# Designing a nanobody against a desulfoferrodoxin homolog

Target, a desulfoferrodoxin homolog: MTEVMQVYKCMVCGNIVEVVHAGRGQLVCCGQPMKLMEVKTTDEGKEKHVPVIEREGNKVYVKVGSVAHPMEEQHYIEWIEVIDDGCVHRKQLKPGDEPKAEFTVMSDRVSARAYCNIHGLWQSG

Starting nanobody, numbered sequentially along the chain: QVQLVESGGGLVQAGGSLRLSCAASGRTDTIFLTGWFRQAPGKERESVAAIDNDGSYTHYADSVKGRFTISRDNSKNTVYLQMNSLKPEDTAVYYCAARAYVGGGGRRISDYWGQGTQVTVSS

Structure prediction before any mutation:
């Protein structure tokens, strides 16, 4: 059974998917179950991975993390997203980009997630 | 960029146990999956078990579930395969393999292989 906003990765081919509609089935890619990327918040490495949100009105600035994460070809933050009520804002990043993003949001309370290709999925409080 | 060295193979009686080790060196920070494969004479290489870099994901072939356990010690950059209740059918060369990102904005993946270690299970 899946839940909306869950992130799954194929450990064979590297395909990553995000659930937009939950179902009762199991996600399979390349002949085996996909790995659920559980959200991390307090694990080792949090200072470079947990997104930090700064807000000015309807502008949200996210950096990853309180200490900037490396943005190397083999190890980097692949995307930053902000969850804004029913909206998901996402910025894809490339090696060499700064690990940060800016979004315009509609709701008063938002949360942010960042995905590291090596260390997985991380979320702000 | 990643080197793998297996150890721990040998000859063992049916019902016995062995522990294989796979020590990784080089750019081990780029590895996201490490696993064991095996190849018996005249057969295709088959997946045995796999573990991700933090140990939260494991996968086992049906033929070894309940008998084999994959684990890791990140302080030593080493992955282990504990093989219990060994059967003659487990006789094979066992290979350690690692999947790592090598570039392409995180999309290029390469597999690195060890030299293999022989496991022989006598009846």
């Amino acid at each position: 059974m899946t839940e909306v906003m869950q992130v799954y990765k194929c450990m064979v081919c590297g395909n990553i998917v995000e659930v937009v509609h939950a179902g009762r089935g199991q996600l399979v890619c390349c002949g085996q179950p996909m790995k659920l990327m559980e959200v991390k918040t307090t694990d080792e490495g949090k200072e470079k991975h947990v997104p930090v949100i700064e807000r000015e009105g309807n502008k949200v600035y996210v950096k990853v993390g309180s200490v900037a994460h490396p943005m190397e070809e083999q190890h980097y933050i692949e995307w930053i997203e902000v969850i804004d009520d029913g909206c998901v804002h996402r910025k894809q990043l490339k090696p060499g980009d700064e690990p940060k993003a800016e979004f315009t949001v509609m709701s008063d309370r938002v949360s942010a997630r960042a995905y590291c290709n090596i260390h997985g999925l991380w979320q702000s409080g | 960029q990643v080197q793998l060295v297996e150890s721990g193979g040998g000859l063992v009686q049916a019902g016995g146990s062995l522990r294989l080790s796979c020590a990784a060196s080089g750019r081990t920070d780029t590895i996201f999956l490490t696993g064991w494969f095996r190849q018996a004479p005249g057969k295709e290489r088959e997946s045995v078990a796999a573990i991700d870099n933090d140990g939260s994901y494991t996968h086992y072939a049906d033929s070894v579930k309940g008998r084999f356990t994959i684990s890791r010690d990140n302080s030593k950059n080493t992955v282990y395969l504990q093989m219990n209740s060994l059967k003659p059918e487990d006789t094979a060369v066992y290979y350690c393999a690692a999947r790592a990102y090598v570039g392409g904005g995180g999309r290029r993946i390469s597999d690195y292989w060890g030299q293999g270690t022989q496991v022989t299970v006598s009846s």

Every structure and outcome here is a computer prediction, and none has been tested by experiment.

## CDR1 and CDR3 beside the target's M11 and Q74

Round 1. What happens when the binder changes L to F at position 33 and G to S at position 103? In CDR1, L33 rests against the target's M11, while G103 in CDR3 only grazes the target's E73 and Q74.

Result: The pair is predicted to be harmless but brings no gain, so the starting design remains the current lead. Both new residues keep the old contacts, suggesting some spare room at each site. The binder's G105 loses its backbone hydrogen bonds to the target's E73 and Y76.

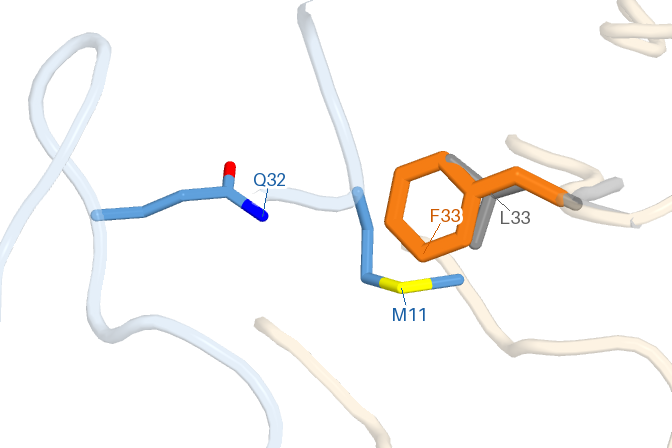
L to F at binder position 33 near target M11 and Q32, with the old side chain gray, the new one orange and target residues blue. The close-ups each come from a single predicted structure, whose polar contacts are dashed; the text counts only contacts that most of the models share.

Round 2. What do D to N at position 29 and L to I at position 33 do in CDR1? D29 lies near the target's E72, another negative charge, and L33 touches the target's M11.

Result: Binding is predicted to stay about the same, and neither substitution is kept. N29 removes the like-charge pairing and brushes target I118, while I33 still meets M11. The binder's R27 loses its salt bridge with target E72, which may offset any relief from repulsion.

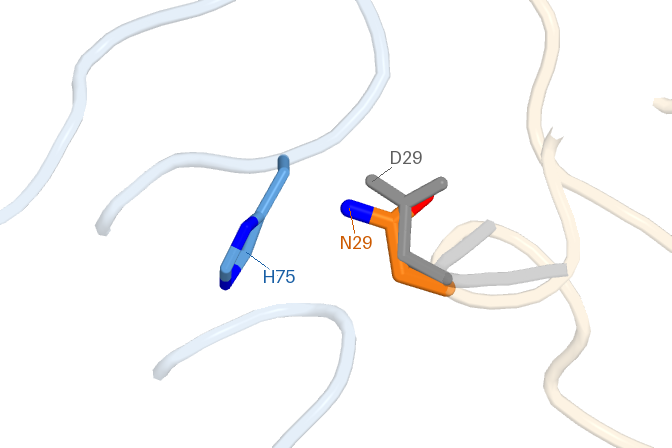
D to N at binder position 29, shown with target H75.

Round 3. How does the binder fare with D to W at position 29 and R to F at position 99? D29 sits near target E72. In CDR3, R99 lies against target V12 and hydrogen bonds to its backbone.

Result: These substitutions are predicted to diminish binding greatly and are dropped. No reliable bound arrangement emerges. Phenylalanine cannot supply arginine's side-chain hydrogen bond, though the bulky tryptophan could also be responsible.

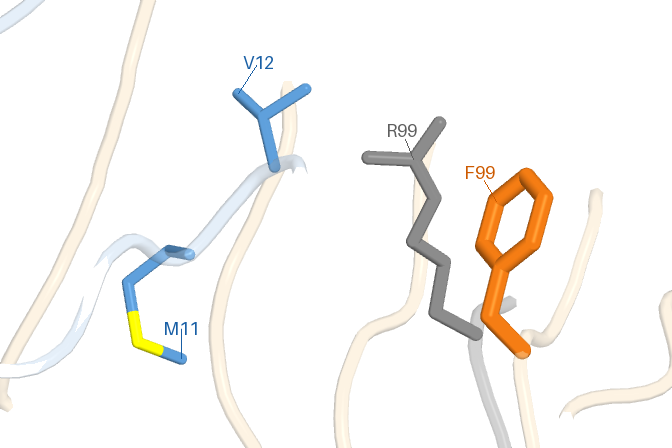
R to F at binder position 99, with target M11 and V12.

Round 4. What follows from G to Y at position 103 and G to F at position 105, both in CDR3? G103 lightly touches target E73 and Q74, and the backbone of G105 hydrogen bonds to target E73 and Y76.

Result: The change is predicted to destabilize the complex severely, so the current lead stands. The binder cannot be placed with confidence. Two large rings may crowd this loop or prevent a shape that glycine allows.

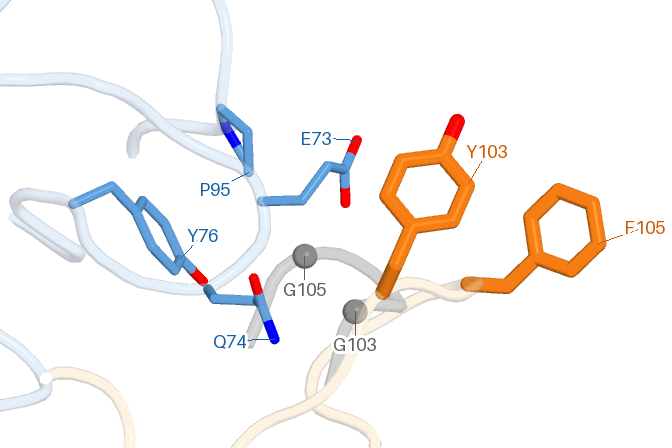
G to Y at binder position 103 and G to F at position 105, overlaid on the earlier design's pose beside target E73, Q74, Y76 and P95.

## The loops facing the target's K35, K9 and V12

Round 5. What if CDR2 takes D to Y at position 54 and Y to I at position 57? D54 forms a salt bridge with target K40. Y57 lies against target M11 and K35, and hydrogen bonds to target Q32 and the backbone of P33.

Result: This pair is predicted to be very harmful and is discarded. Its binding geometry is uncertain. A plausible cost is the loss of both the charge that pairs with K40 and a tyrosine that combines packing with hydrogen bonding.

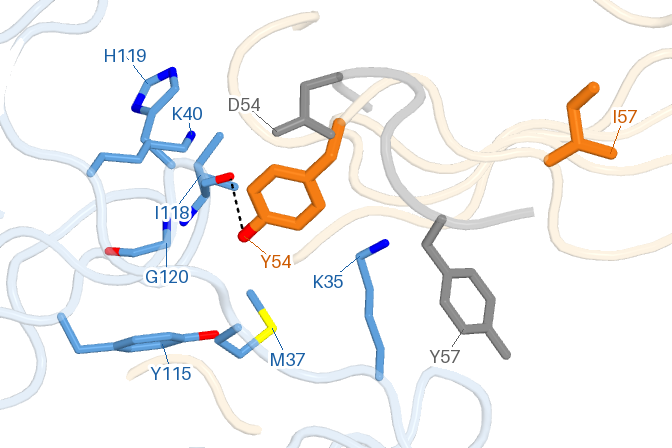
D to Y at binder position 54 and Y to I at position 57, with target residues including K35, K40 and I118.

Round 6. How does CDR3 respond to Y to N at position 101 and G to I at position 105? Y101 hydrogen bonds to target K9, contacts target N117 and I118, and bonds through its backbone to target Q74. The G105 backbone bonds to target E73 and Y76.

Result: Together they are predicted to diminish binding sharply, and both are rejected. There is no dependable pose to inspect. Asparagine is probably too short to replace tyrosine, and branched isoleucine may strain the loop.

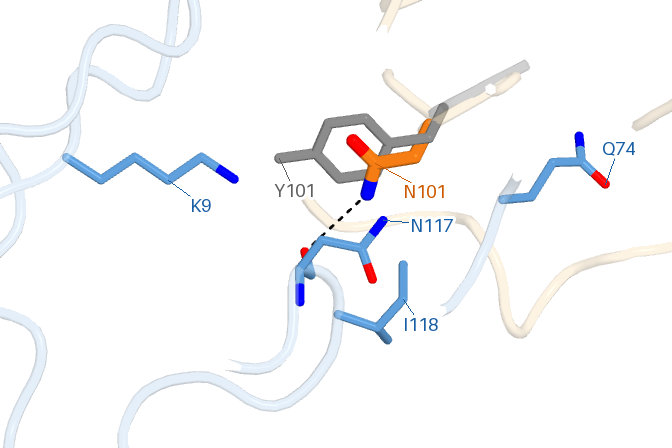
Y to N at binder position 101, with target K9, Q74, N117 and I118.

Round 7. What comes of D to T at position 29 and V to L at position 102? D29 neighbors target E72, and V102 in CDR3 makes only glancing contact with target Q74.

Result: The combination is predicted to be harmful and is not carried forward. The variant has no clear placement on the target, and the sparse original contacts do not explain the loss.

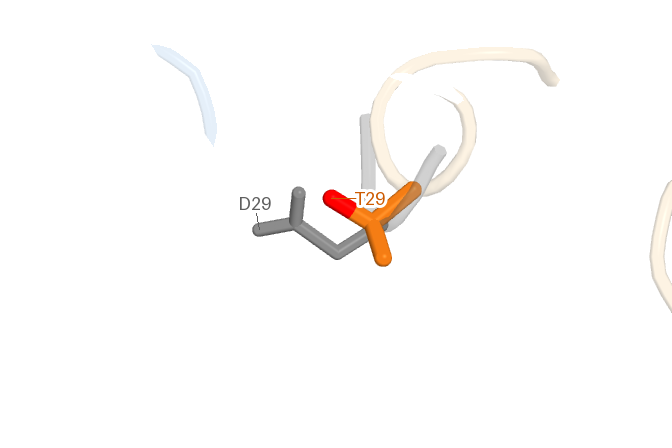
D to T at binder position 29, with no target residue near enough to draw.

Round 8. What happens when D to N at position 29 accompanies R to I at position 99? D29 is close to target E72, while R99 holds target V12 through packing and a hydrogen bond.

Result: The pair is predicted to destabilize the complex greatly, leaving the current lead unchanged. No trustworthy pose is found. Since N29 is tolerated in round 2, suspicion falls on position 99, where isoleucine, like phenylalanine, lacks a side-chain hydrogen bond donor.

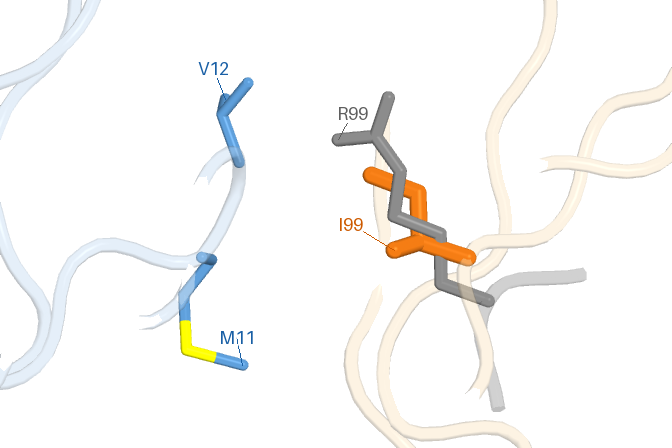
R to I at binder position 99, beside target M11 and V12.

Round 9. What is the effect of S to E at position 56 and Y to Q at position 57 in CDR2? S56 hydrogen bonds to target K35, and Y57 contacts target M11, Q32, P33 and K35.

Result: The substitutions are predicted to be very harmful and are set aside. The bound arrangement is unresolved. Glutamate could in principle attract K35, but glutamine may be a poor replacement for tyrosine's broad ring.

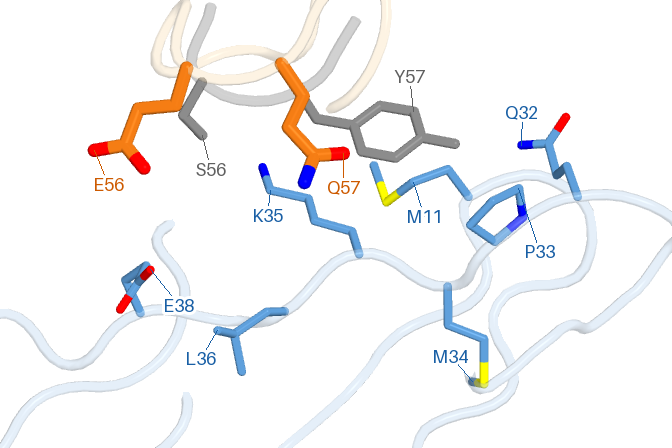
S to E at binder position 56 and Y to Q at position 57, with target residues including M11, Q32, P33 and K35.

## The target's surface around K9, M11 and I118

Round 10. How do F to V at position 32 and G to N at position 103 affect the complex? F32 in CDR1 leans on target M11, and G103 skims target E73 and Q74.

Result: They are predicted to boost binding, and this variant becomes the current lead. V32 now contacts target I118, while N103 and the binder's Y101 settle against target Q74. The binder's G105 loses its backbone bonds as G106 gains one to target Y76. Closer packing around Q74 may help, but neither substitution can be credited alone.

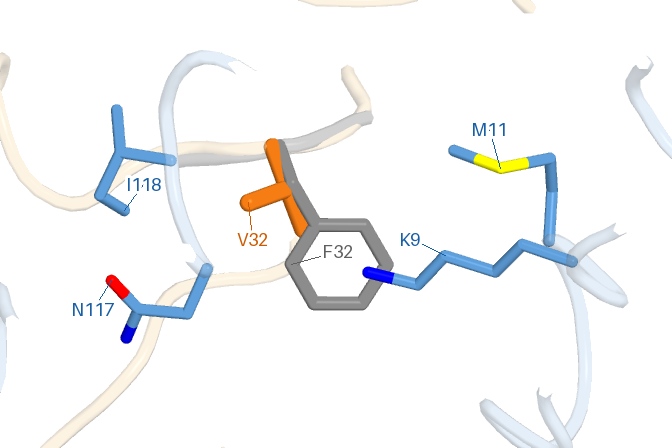
F to V at binder position 32, with target K9, M11, N117 and I118.

Round 11. What do T to I at position 30 and V to W at position 32 bring to CDR1? T30 rests on target Q74, and V32 on target I118.

Result: The pair is predicted to stabilize the complex and joins the current lead. I30 keeps the Q74 contact, W32 spans target K9, M11 and I118, and the binder's I109 reaches target C13. The broad indole ring may cover enough surface to outweigh some lost polar contacts, including the bond from binder R27 to target Q74, although I30 could contribute too.

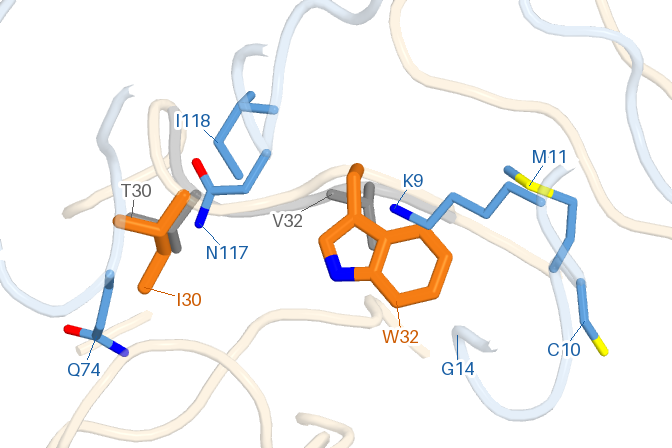
T to I at binder position 30 and V to W at position 32, with target residues including K9, M11, Q74 and I118.

Round 12. What about L to I at position 33 with Y to F at position 101? L33 contacts target M11. Y101 hydrogen bonds to target K9, sits against target N117 and bonds through its backbone to target Q74.

Result: This change is predicted to diminish binding greatly and is not kept. I33 still touches M11, and F101 retains the N117 and Q74 contacts but loses the bond to K9. Binder R99 also loses a bond to the target's M11 backbone, and binder N103 its packing against Q74. Because I33 is tolerated in round 2, albeit in an earlier design, the missing tyrosine hydroxyl is the likelier cause.

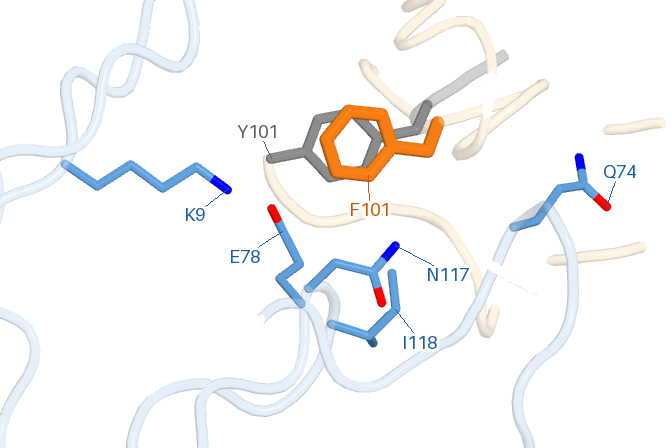
Y to F at binder position 101, with target K9, Q74, E78, N117 and I118.

## CDR3 and CDR2 near the target's C13, E73 and Q32

Round 13. How does CDR3 take G to N at position 105 and I to Y at position 109? In the current lead, the G105 backbone hydrogen bonds to target E73, and I109 touches target C13.

Result: The pair is predicted to be harmful, so the current lead stays. Y109 keeps the C13 contact, but N105 finds no lasting partner. Binder R27 trades its salt bridge with target E72 for a bond to Q74, and binder W32 leaves target I118. Every variant replacing G105 fares worse, hinting that the loop needs glycine's flexibility there.

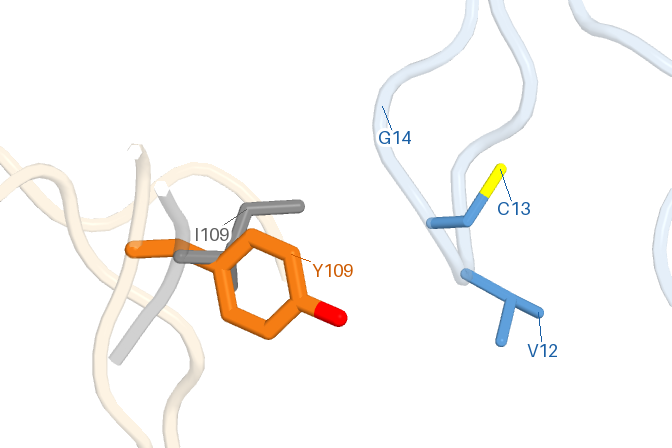
I to Y at binder position 109, with target V12, C13 and G14.

Round 14. What follows from V to P at position 102 and I to P at position 109 in CDR3? V102 just brushes target E73 and Q74, while I109 lies against target C13.

Result: The prolines are predicted to be helpful, and both enter the current lead. P102 grazes Q74 and P109 still meets C13, while the binder's R107 gains hydrogen bonds to target Y76 and the backbone of target L93. Proline restricts backbone motion, so the pair may hold the loop in a shape that presents R107.

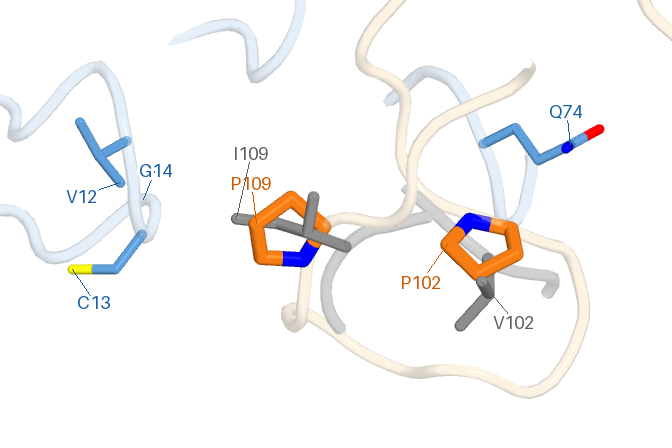
V to P at binder position 102 and I to P at position 109, with target V12, C13, G14 and Q74.

Round 15. What happens with Y to M at position 57 and G to S at position 104? Y57 in CDR2 contacts target M11 and K35 and hydrogen bonds to target Q32. In CDR3, the G104 backbone bonds to target E73.

Result: The substitutions are predicted to destabilize the complex severely and are dropped. The binder shifts, with M57 lying against target P33, M34 and K35, and S104 scarcely reaching E73. Despite some new contacts, the binder loses salt bridges to target E72 and K40 and a bond to the target's I118 backbone. As in rounds 5 and 9, removing the tyrosine may unseat CDR2, though S104 could share the blame.

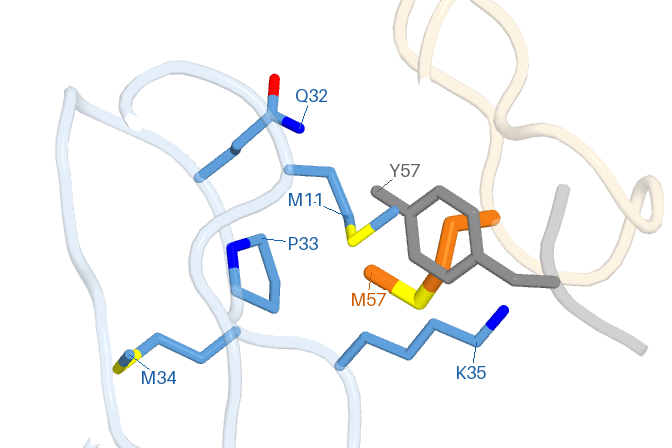
Y to M at binder position 57, with target M11, Q32, P33, M34 and K35.

## The whole interface

The best design comes from round 14. It carries I30, W32, P102, N103 and P109, which together are predicted to boost binding greatly over the start, with a confidently modelled interface.

Final sequence: QVQLVESGGGLVQAGGSLRLSCAASGRTDIIWLTGWFRQAPGKERESVAAIDNDGSYTHYADSVKGRFTISRDNSKNTVYLQMNSLKPEDTAVYYCAARAYPNGGGRRPSDYWGQGTQVTVSS

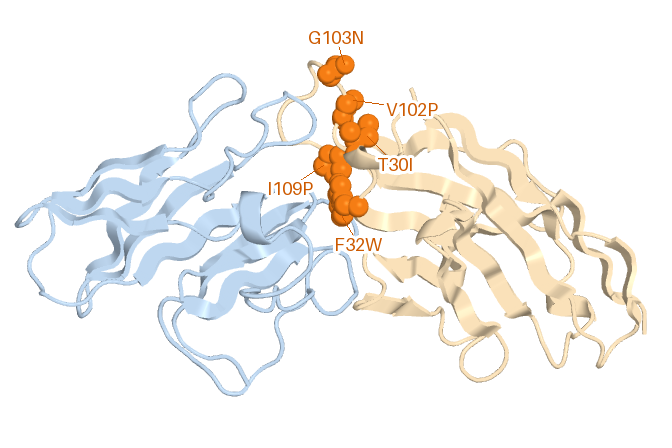
The final complex, with the target pale blue, the binder pale orange and side chains that differ from the start as orange spheres.

The predictions favor a binder that covers the target's K9, M11 and I118 with a broad aromatic side chain at position 32, beside a hydrophobic residue at 33. Around this patch they favor packing combined with hydrogen bonding: tyrosine at 101 for target K9, tyrosine at 57 for target M11, Q32 and K35, and arginine at 99 for the target's M11 and V12 backbone. Complementary charges complete the modelled interface, pairing binder D52, D54, R27 and R107 with target K35, K40, E72 and E78, respectively.

They also favor isoleucine at 30 and asparagine at 103 against target Q74, prolines at 102 and 109, and glycines at 104 and 105. Because substitutions come in pairs, these individual preferences remain inferences. The predictions argue against replacing either tyrosine, even with phenylalanine at 101, putting a hydrophobic residue at 99, or loading the glycine stretch of CDR3 with bulky side chains.